# Substitutions in a minibinder against a DUF296 protein

The starting design is a helical, 79-residue minibinder that sits against a DUF296 domain-containing protein from Oscillospiraceae, mainly through its second and fourth helices.

Target sequence, possibly one domain of the protein: MEYRRFDDKIYVRLDKDDEVIGALTEVCAKENLTIAQIQGIGGCESVTVGVFDGEKKVYNEKTVEGLLEMTSLDGNLTYYEGKPYLHLHAAFAYREDGEIKLLSGHLLKAVIGLTGEIVITPANGKIGRKFIEELGIRVWDFS

Starting binder: QRLTPRQRRRRRRRLRERVEQANPQELYQLLYDAEVEEYQEVLEIIEEVYSDESRESRATRINLRQLARAFEIVEERNQ

Folding the sequences together gives this model.
Amino acid sequence: MEYRRFDDKIYVRLDKDDEVIGALTEVCAKENLTIAQIQGIGGCESVTVGVFDGEKKVYNEKTVEGLLEMTSLDGNLTYYEGKPYLHLHAAFAYREDGEIKLLSGHLLKAVIGLTGEIVITPANGKIGRKFIEELGIRVWDFS
Amino acid sequence: QRLTPRQRRRRRRRLRERVEQANPQELYQLLYDAEVEEYQEVLEIIEEVYSDESRESRATRINLRQLARAFEIVEERNQ
């Protein structure tokens, strides 16, 4: 992984075998970021996404192995219990049995298989997270 | 407050059981709930449970190690 700051943005190149969430969380911590927008594209070799099950209050997860186009990565950095928290959604396209298939949801893991091209746009300020028991999710906390 | 050696072994055994049964969200929650002094033990257990060379095991080890490192950086800065 390598990154550079240009103006108010951080450009990150993720390399083969980098894991997206761990790598970007570490960049955010090293750069002392409080809040940020995160956006990118890339090529992955293993991904896990989830779709929230509102009745069970858990993610129904799916893992796909092989070459995937990460056609979108979008989310934010906030803090939960004093720790950096990335909330990322992503969309992927991949080939299976000669067909192009799509996978999208809450990003749980993504391993780069080619490259990742990520932009982190920091802002000044602080946004926390709070758990909403009735919903089973963490939401932004402006307190 | 300091734990006895027997109490530490019991605590580690319970933590290993949680890791063995955890889904990905529960693994992340282990680090969000942990104190900085506990991160090394959590990571050691992750390395033991996810010890094979599958992409999933390797990705899990990398992910949790980088999260713990990010949390340590922030904690050290706040001291």
């Amino acid at each position: 992984m390598e990154y550079r700051r240009f103006d108010d943005k951080i450009y990150v190149r993720l390399d083969k075998d980098d894991e997206v969430i761990g790598a970007l969380t570490e960049v955010c911590a090293k750069e002392n970021l409080t809040i940020a927008q995160i956006q990118g594209i890339g090529g992955c070799e293993s991904v896990t996404v989830g779709v929230f099950d509102g009745e069970k209050k858990v993610y129904n997860e799916k893992t796909v192995e092989g070459l995937l186009e990460m056609t979108s990565l979008d989310g934010n950095l906030t803090y939960y219990e004093g720790k950096p928290y990335l909330h990322l959604h992503a969309a992927f396209a991949y080939r299976e049995d000669g067909e192009i298939k799509l996978l999208s949801g809450h990003l749980l893991k993504a391993v780069i298989g080619l490259t990742g091209e990520i932009v982190i746009t920091p802002a000044n300020g602080k946004i926390g997270r709070k758990f909403i028991e009735e919903l089973g999710i963490r939401v932004w906390d402006f307190s | 407050q300091r734990l006895t050696p027997r109490q530490r072994r019991r605590r580690r055994r319970r933590l290993r059981e949680r890791v063995e049964q955890a889904n990905p969200q529960e693994l992340y929650q282990l680090l969000y709930d942990a104190e900085v002094e506990e991160y090394q033990e959590v990571l050691e257990i992750i390395e033991e449970v996810y010890s094979d060379e599958s992409r999933e095991s390797r990705a899990t080890r990398i992910n949790l190690r980088q999260l713990a490192r990010a949390f340590e950086i922030v904690e050290e800065r706040n001291q």

All structures and binding changes here come from a computer model that rates predicted interfaces; none is measured.

On binder helix 2, Y28 hydrogen-bonds to the backbone of target L108, and Q29 to target R138. The backbones of binder L31, Y32 and A34 hydrogen-bond to target K83, as does Y39 from helix 3. Binder helix 4 runs along the target helix carrying G22, T25 and A29, and brings its own F71 and V74 against target P84.

Each mutant is compared with the reference, the best design so far, beginning with this one.

## F71->W

The F71->W mutant scores far below the reference. On binder helix 4, the phenylalanine rests against target K83 and P84. Tryptophan keeps both partners, but the binder L31 backbone loses its hydrogen bond to K83, and binder R55 its salt bridge to target E65. The larger ring may disturb how the binder seats.

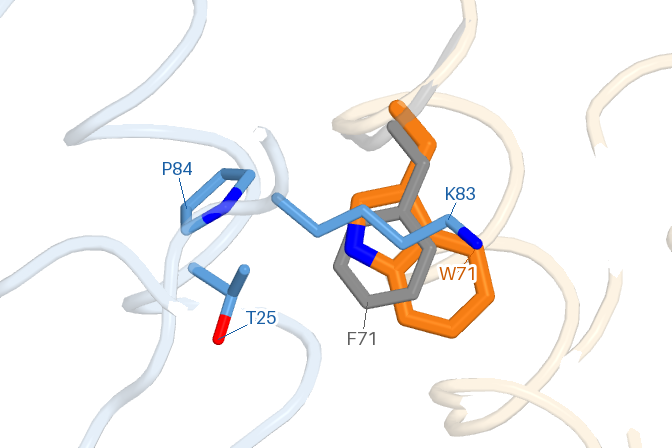
Binder F71->W beside target T25, K83 and P84, with the old side chain gray, the new one orange and target residues blue. These views use one predicted model apiece and draw its polar contacts as dashes; the text follows the consensus of the predictions, so the two can differ.

## F71->L

Leucine at binder position 71 also scores far below the reference. It still meets target K83 and P84, yet the same L31 and R55 interactions disappear, along with the bond from binder Y28 to target L108. Since larger and smaller side chains both lose, the site probably depends on phenylalanine's shape.

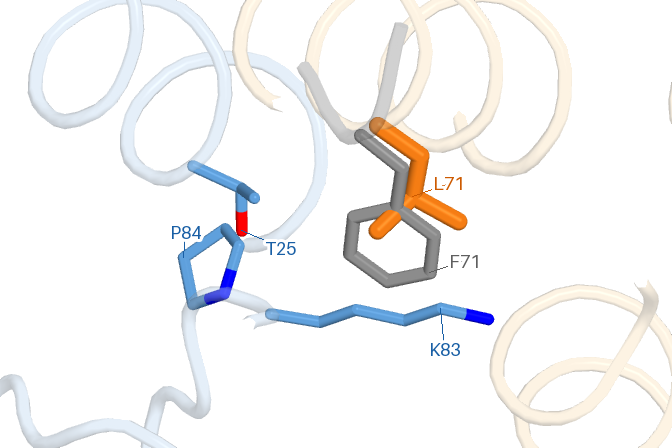
Binder F71->L with target T25, K83 and P84.

## I62->L

With I62->L, the design scores above the reference and replaces it. This helix 4 residue only grazes target D17 as isoleucine, and brushes the D17, D18 and E19 loop as leucine. Elsewhere, binder N23 gains packing against target E61. Leucine generally suits helices better than beta-branched isoleucine, which may help, though such light contacts do not establish a cause.

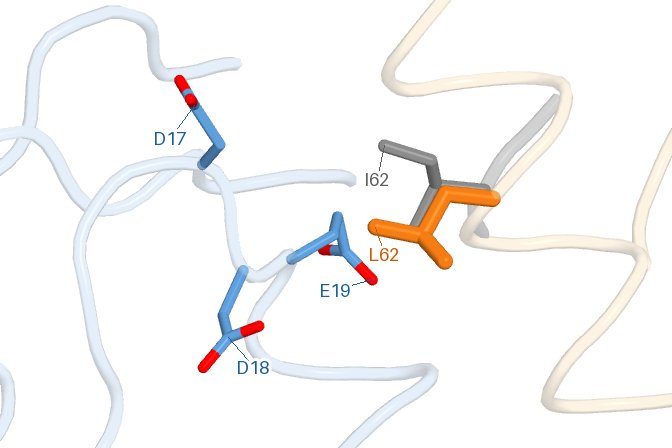
Binder I62->L near target D17, D18 and E19.

## Y39->E

Y39->E drops the score far below the reference. The helix 3 tyrosine hydrogen-bonds to target K83, whereas the glutamate mutant cannot be placed reliably on the target, leaving its contacts unknown. Glutamate can pair with lysine in principle, but tyrosine's reach or its ring may be needed to organize this corner of the binder.

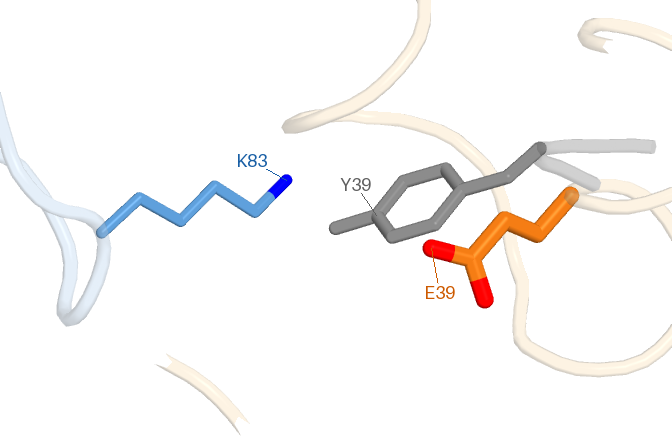
Binder Y39->E near target K83, with the mutant laid onto the reference pose.

## L62->Q

The L62->Q mutant scores below the reference, so leucine stays. Both side chains merely skim target D17, D18 and E19, and the contacts do not account for the difference. Despite the acidic neighbors, a polar amide brings no predicted benefit.

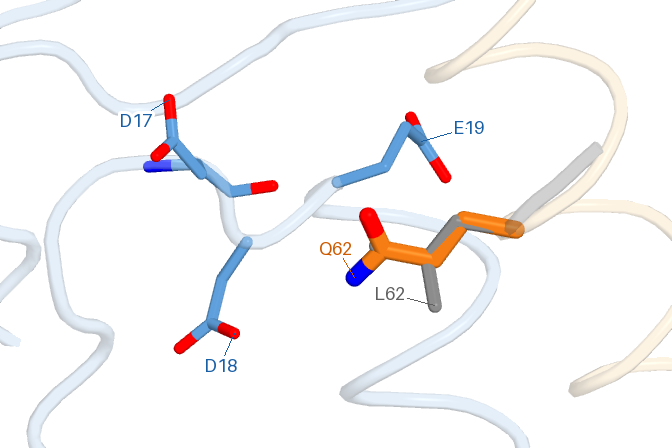
Binder L62->Q beside target D17, D18 and E19.

## N23->T

N23->T scores about level with the reference and is not kept. In the loop before binder helix 2, asparagine lies against target E61 and hydrogen-bonds to it. Threonine makes no lasting contact with the target, which suggests that this interaction contributes little.

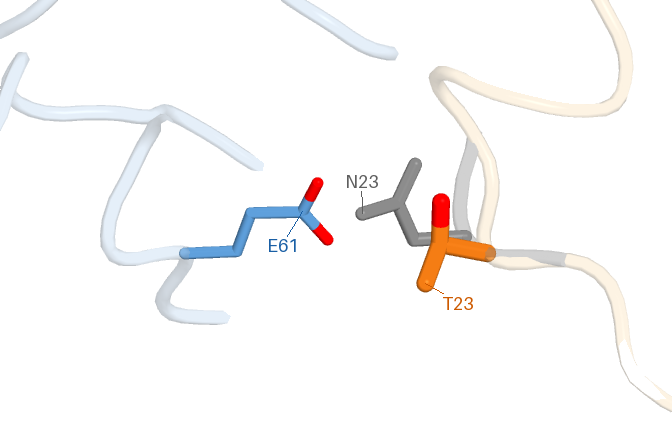
Binder N23->T with target E61.

## F71->L with L62 present

Made on the L62 reference, F71->L again scores far below it. Leucine retains contact with target K83 and P84, while the hydrogen bonds from binder Y28 to target L108 and from binder L31 to target K83 vanish once more. The repeat suggests that the phenyl ring helps hold helix 2 in position.

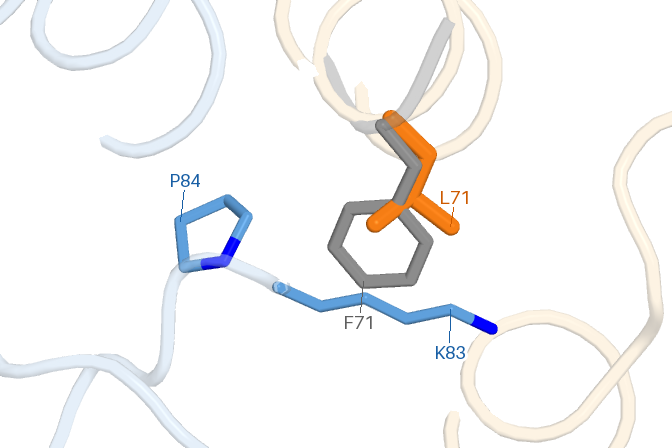
Binder F71->L against target K83 and P84.

## V74->F

The score for V74->F falls far below the reference. Near the end of binder helix 4, valine nestles among target A29, Y79 and P84. Phenylalanine keeps Y79 and P84 but trades A29 for target G82, and binder N23 loses its hydrogen bond to target E61. The ring is probably too large for the space valine fills.

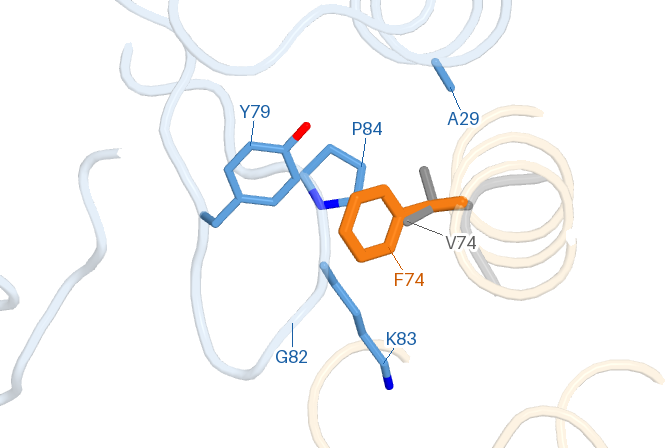
Binder V74->F among target A29, Y79, G82, K83 and P84.

## P24->V

P24->V scores above the reference and is carried forward alongside L62. At the start of binder helix 2, proline hardly reaches target E61 and L108. Valine packs against target L108 and K109, and the backbones of binder V24 and Q25 now hydrogen-bond to E61. Proline has no backbone amide hydrogen, so replacing it plausibly lets the acidic side chain cap the helix, while valine adds nonpolar contact.

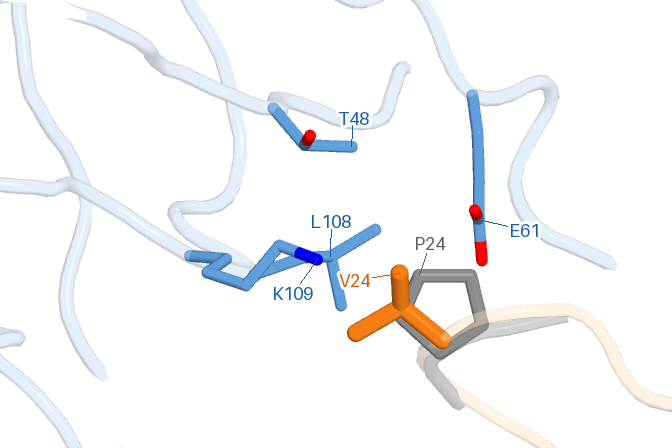
Binder P24->V with target T48, E61, L108 and K109.

## N23->T with V24 present

On the new reference, N23->T leaves the score essentially unchanged, and N23 stays. This time threonine preserves both the packing and the hydrogen bond with target E61, as a small polar residue can. Binder V24 loses touch with target K109 at no evident cost.

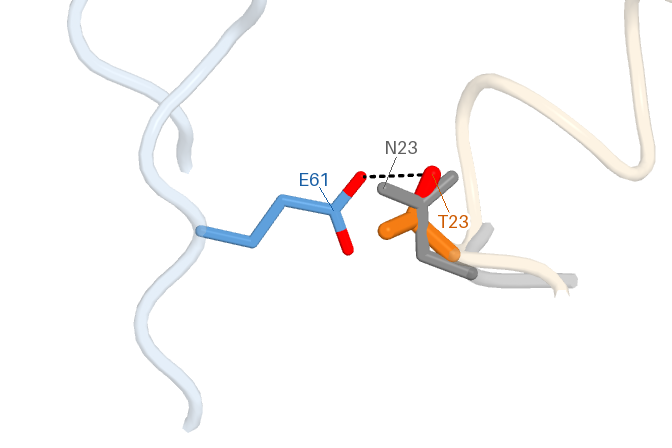
Binder N23->T next to target E61.

## A59->E

The A59->E mutant scores far below the reference. Alanine on binder helix 4 sits at the edge of target V111. Glutamate packs against V111, hydrogen-bonds to target S46 and forms a salt bridge with target K109, but also approaches the negative charge of target E45. Meanwhile, binder L31 and Y39 lose their hydrogen bonds to target K83. Repulsion and these losses likely outweigh the added contacts.

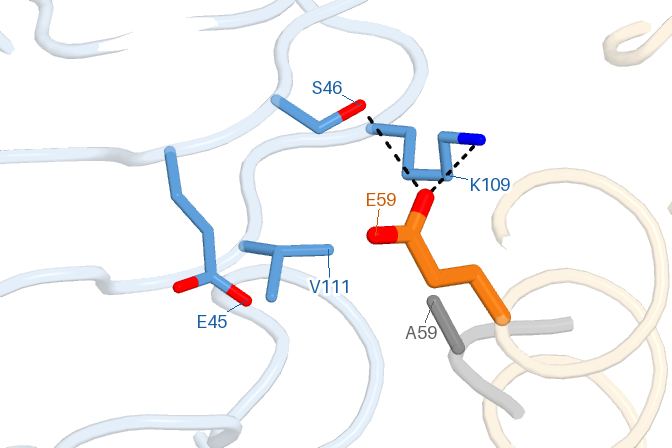
Binder A59->E among target E45, S46, K109 and V111.

## Q66->G

Q66->G scores on a par with the reference, which keeps Q66. On binder helix 4, glutamine lies against target G22 and E26 and hydrogen-bonds to E26 and the A23 backbone. Glycine retains only faint contact with G22 and E26. The glutamine's bonds appear dispensable, although rearranged contacts near target E65 could partly compensate.

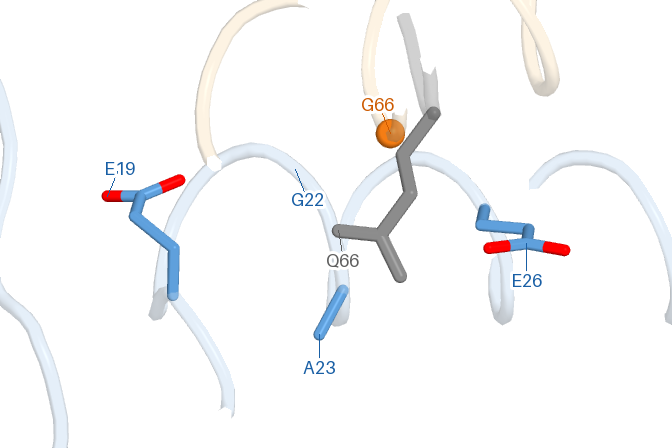
Binder Q66->G facing target E19, G22, A23 and E26.

## Q7->E

With Q7->E, the score stays close to the reference, and the substitution is dropped. Neither residue at this helix 1 position engages the target consistently, so the added negative charge presumably has little to act on.

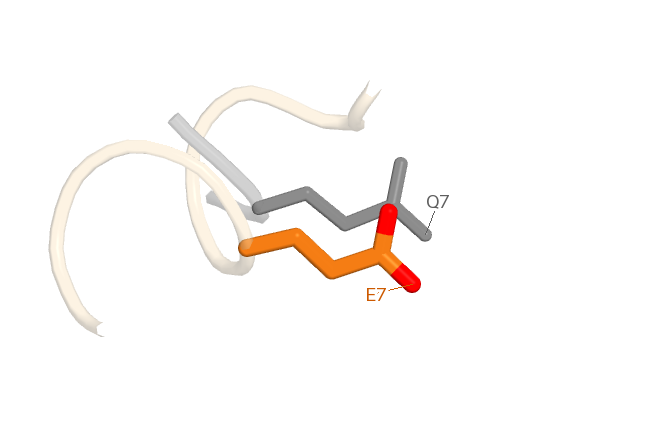
Binder Q7->E, with no target residue near enough to draw.

## N63->L

N63->L scores about the same as the reference and is not adopted. The helix 4 asparagine touches target E19, and leucine extends that contact to target I21 and K109. However, binder R55 loses its salt bridge to target E65, and binder E56 comes near that same acid. Broader packing and poorer charge pairing may cancel.

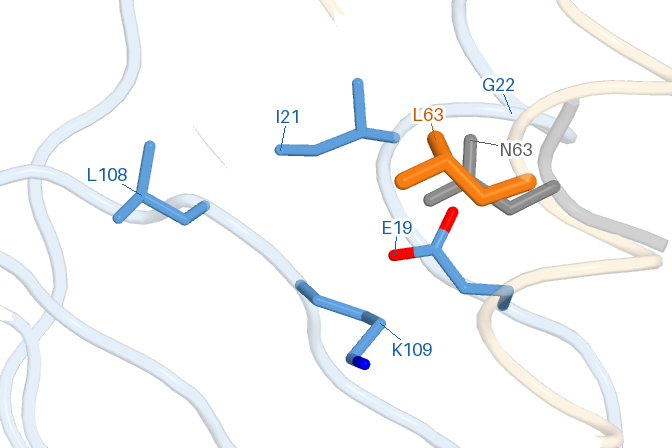
Binder N63->L with target E19, I21, G22, L108 and K109.

## Q66->I

Q66->I puts the score far below the reference. Isoleucine still contacts target G22 and E26 but lacks glutamine's hydrogen bonds. Glycine lacks them too and is tolerated, so their loss alone is an unlikely cause. More plausibly, a branched, nonpolar side chain fits poorly against the target helix and its charged E26.

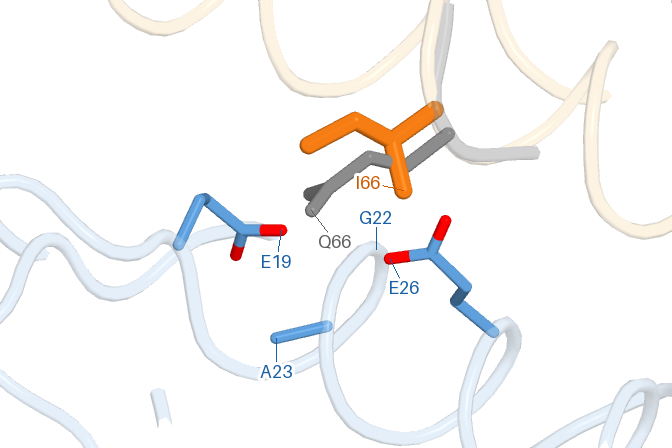
Binder Q66->I facing target E19, G22, A23 and E26.

## N23->K

The N23->K mutant scores roughly even with the reference, which stands. Lysine keeps asparagine's packing against target E61 but loses the hydrogen bond and forms no salt bridge. An opposite charge in this binder loop brings no predicted gain.

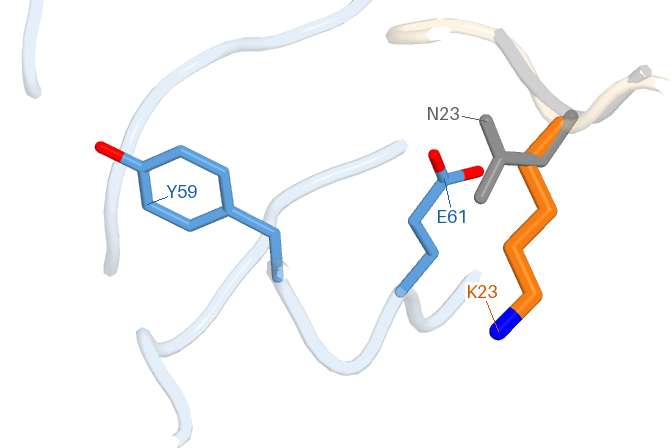
Binder N23->K near target Y59 and E61.

## The final design

The best design carries I62->L and P24->V. It scores far above the starting design, and its interface is predicted with confidence.

Final binder: QRLTPRQRRRRRRRLRERVEQANVQELYQLLYDAEVEEYQEVLEIIEEVYSDESRESRATRLNLRQLARAFEIVEERNQ

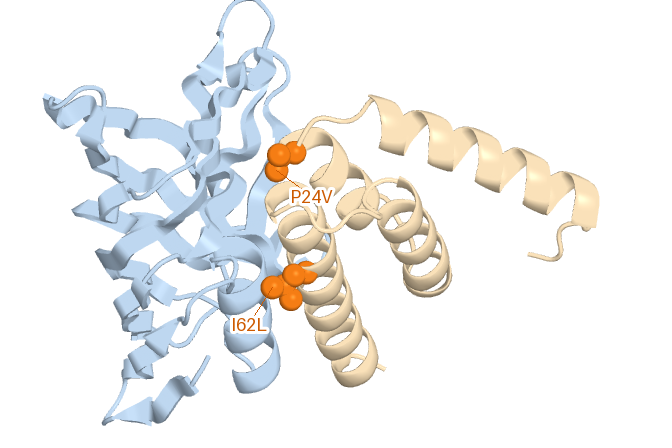
The final complex, with the target pale blue, the binder pale orange and the substituted V24 and L62 side chains as orange spheres.

## What this target wants from a binder

The predictions favor a binder that holds target K83 with Y39 and the backbones of L31, Y32 and A34. Beside this network they favor closely fitted nonpolar residues: phenylalanine at binder 71 and a compact valine at 74, both against target P84. Binder Y28, Q29, T60 and R77 also supply hydrogen bonds, though no substitution tests them.

At binder 24, the model prefers valine to proline, with a free backbone amide toward target E61 and a side chain against target L108. At the peripheral position 62, it prefers leucine to isoleucine or glutamine. Binder positions 7, 23 and 63 tolerate the substitutions tried, and 66 accepts glutamine or glycine.

For predicted binding, the changes to avoid in the binder are tryptophan or leucine at 71, phenylalanine at 74, isoleucine at 66, and glutamate at either 39 or 59, even though each of those last two sites lies near a target lysine.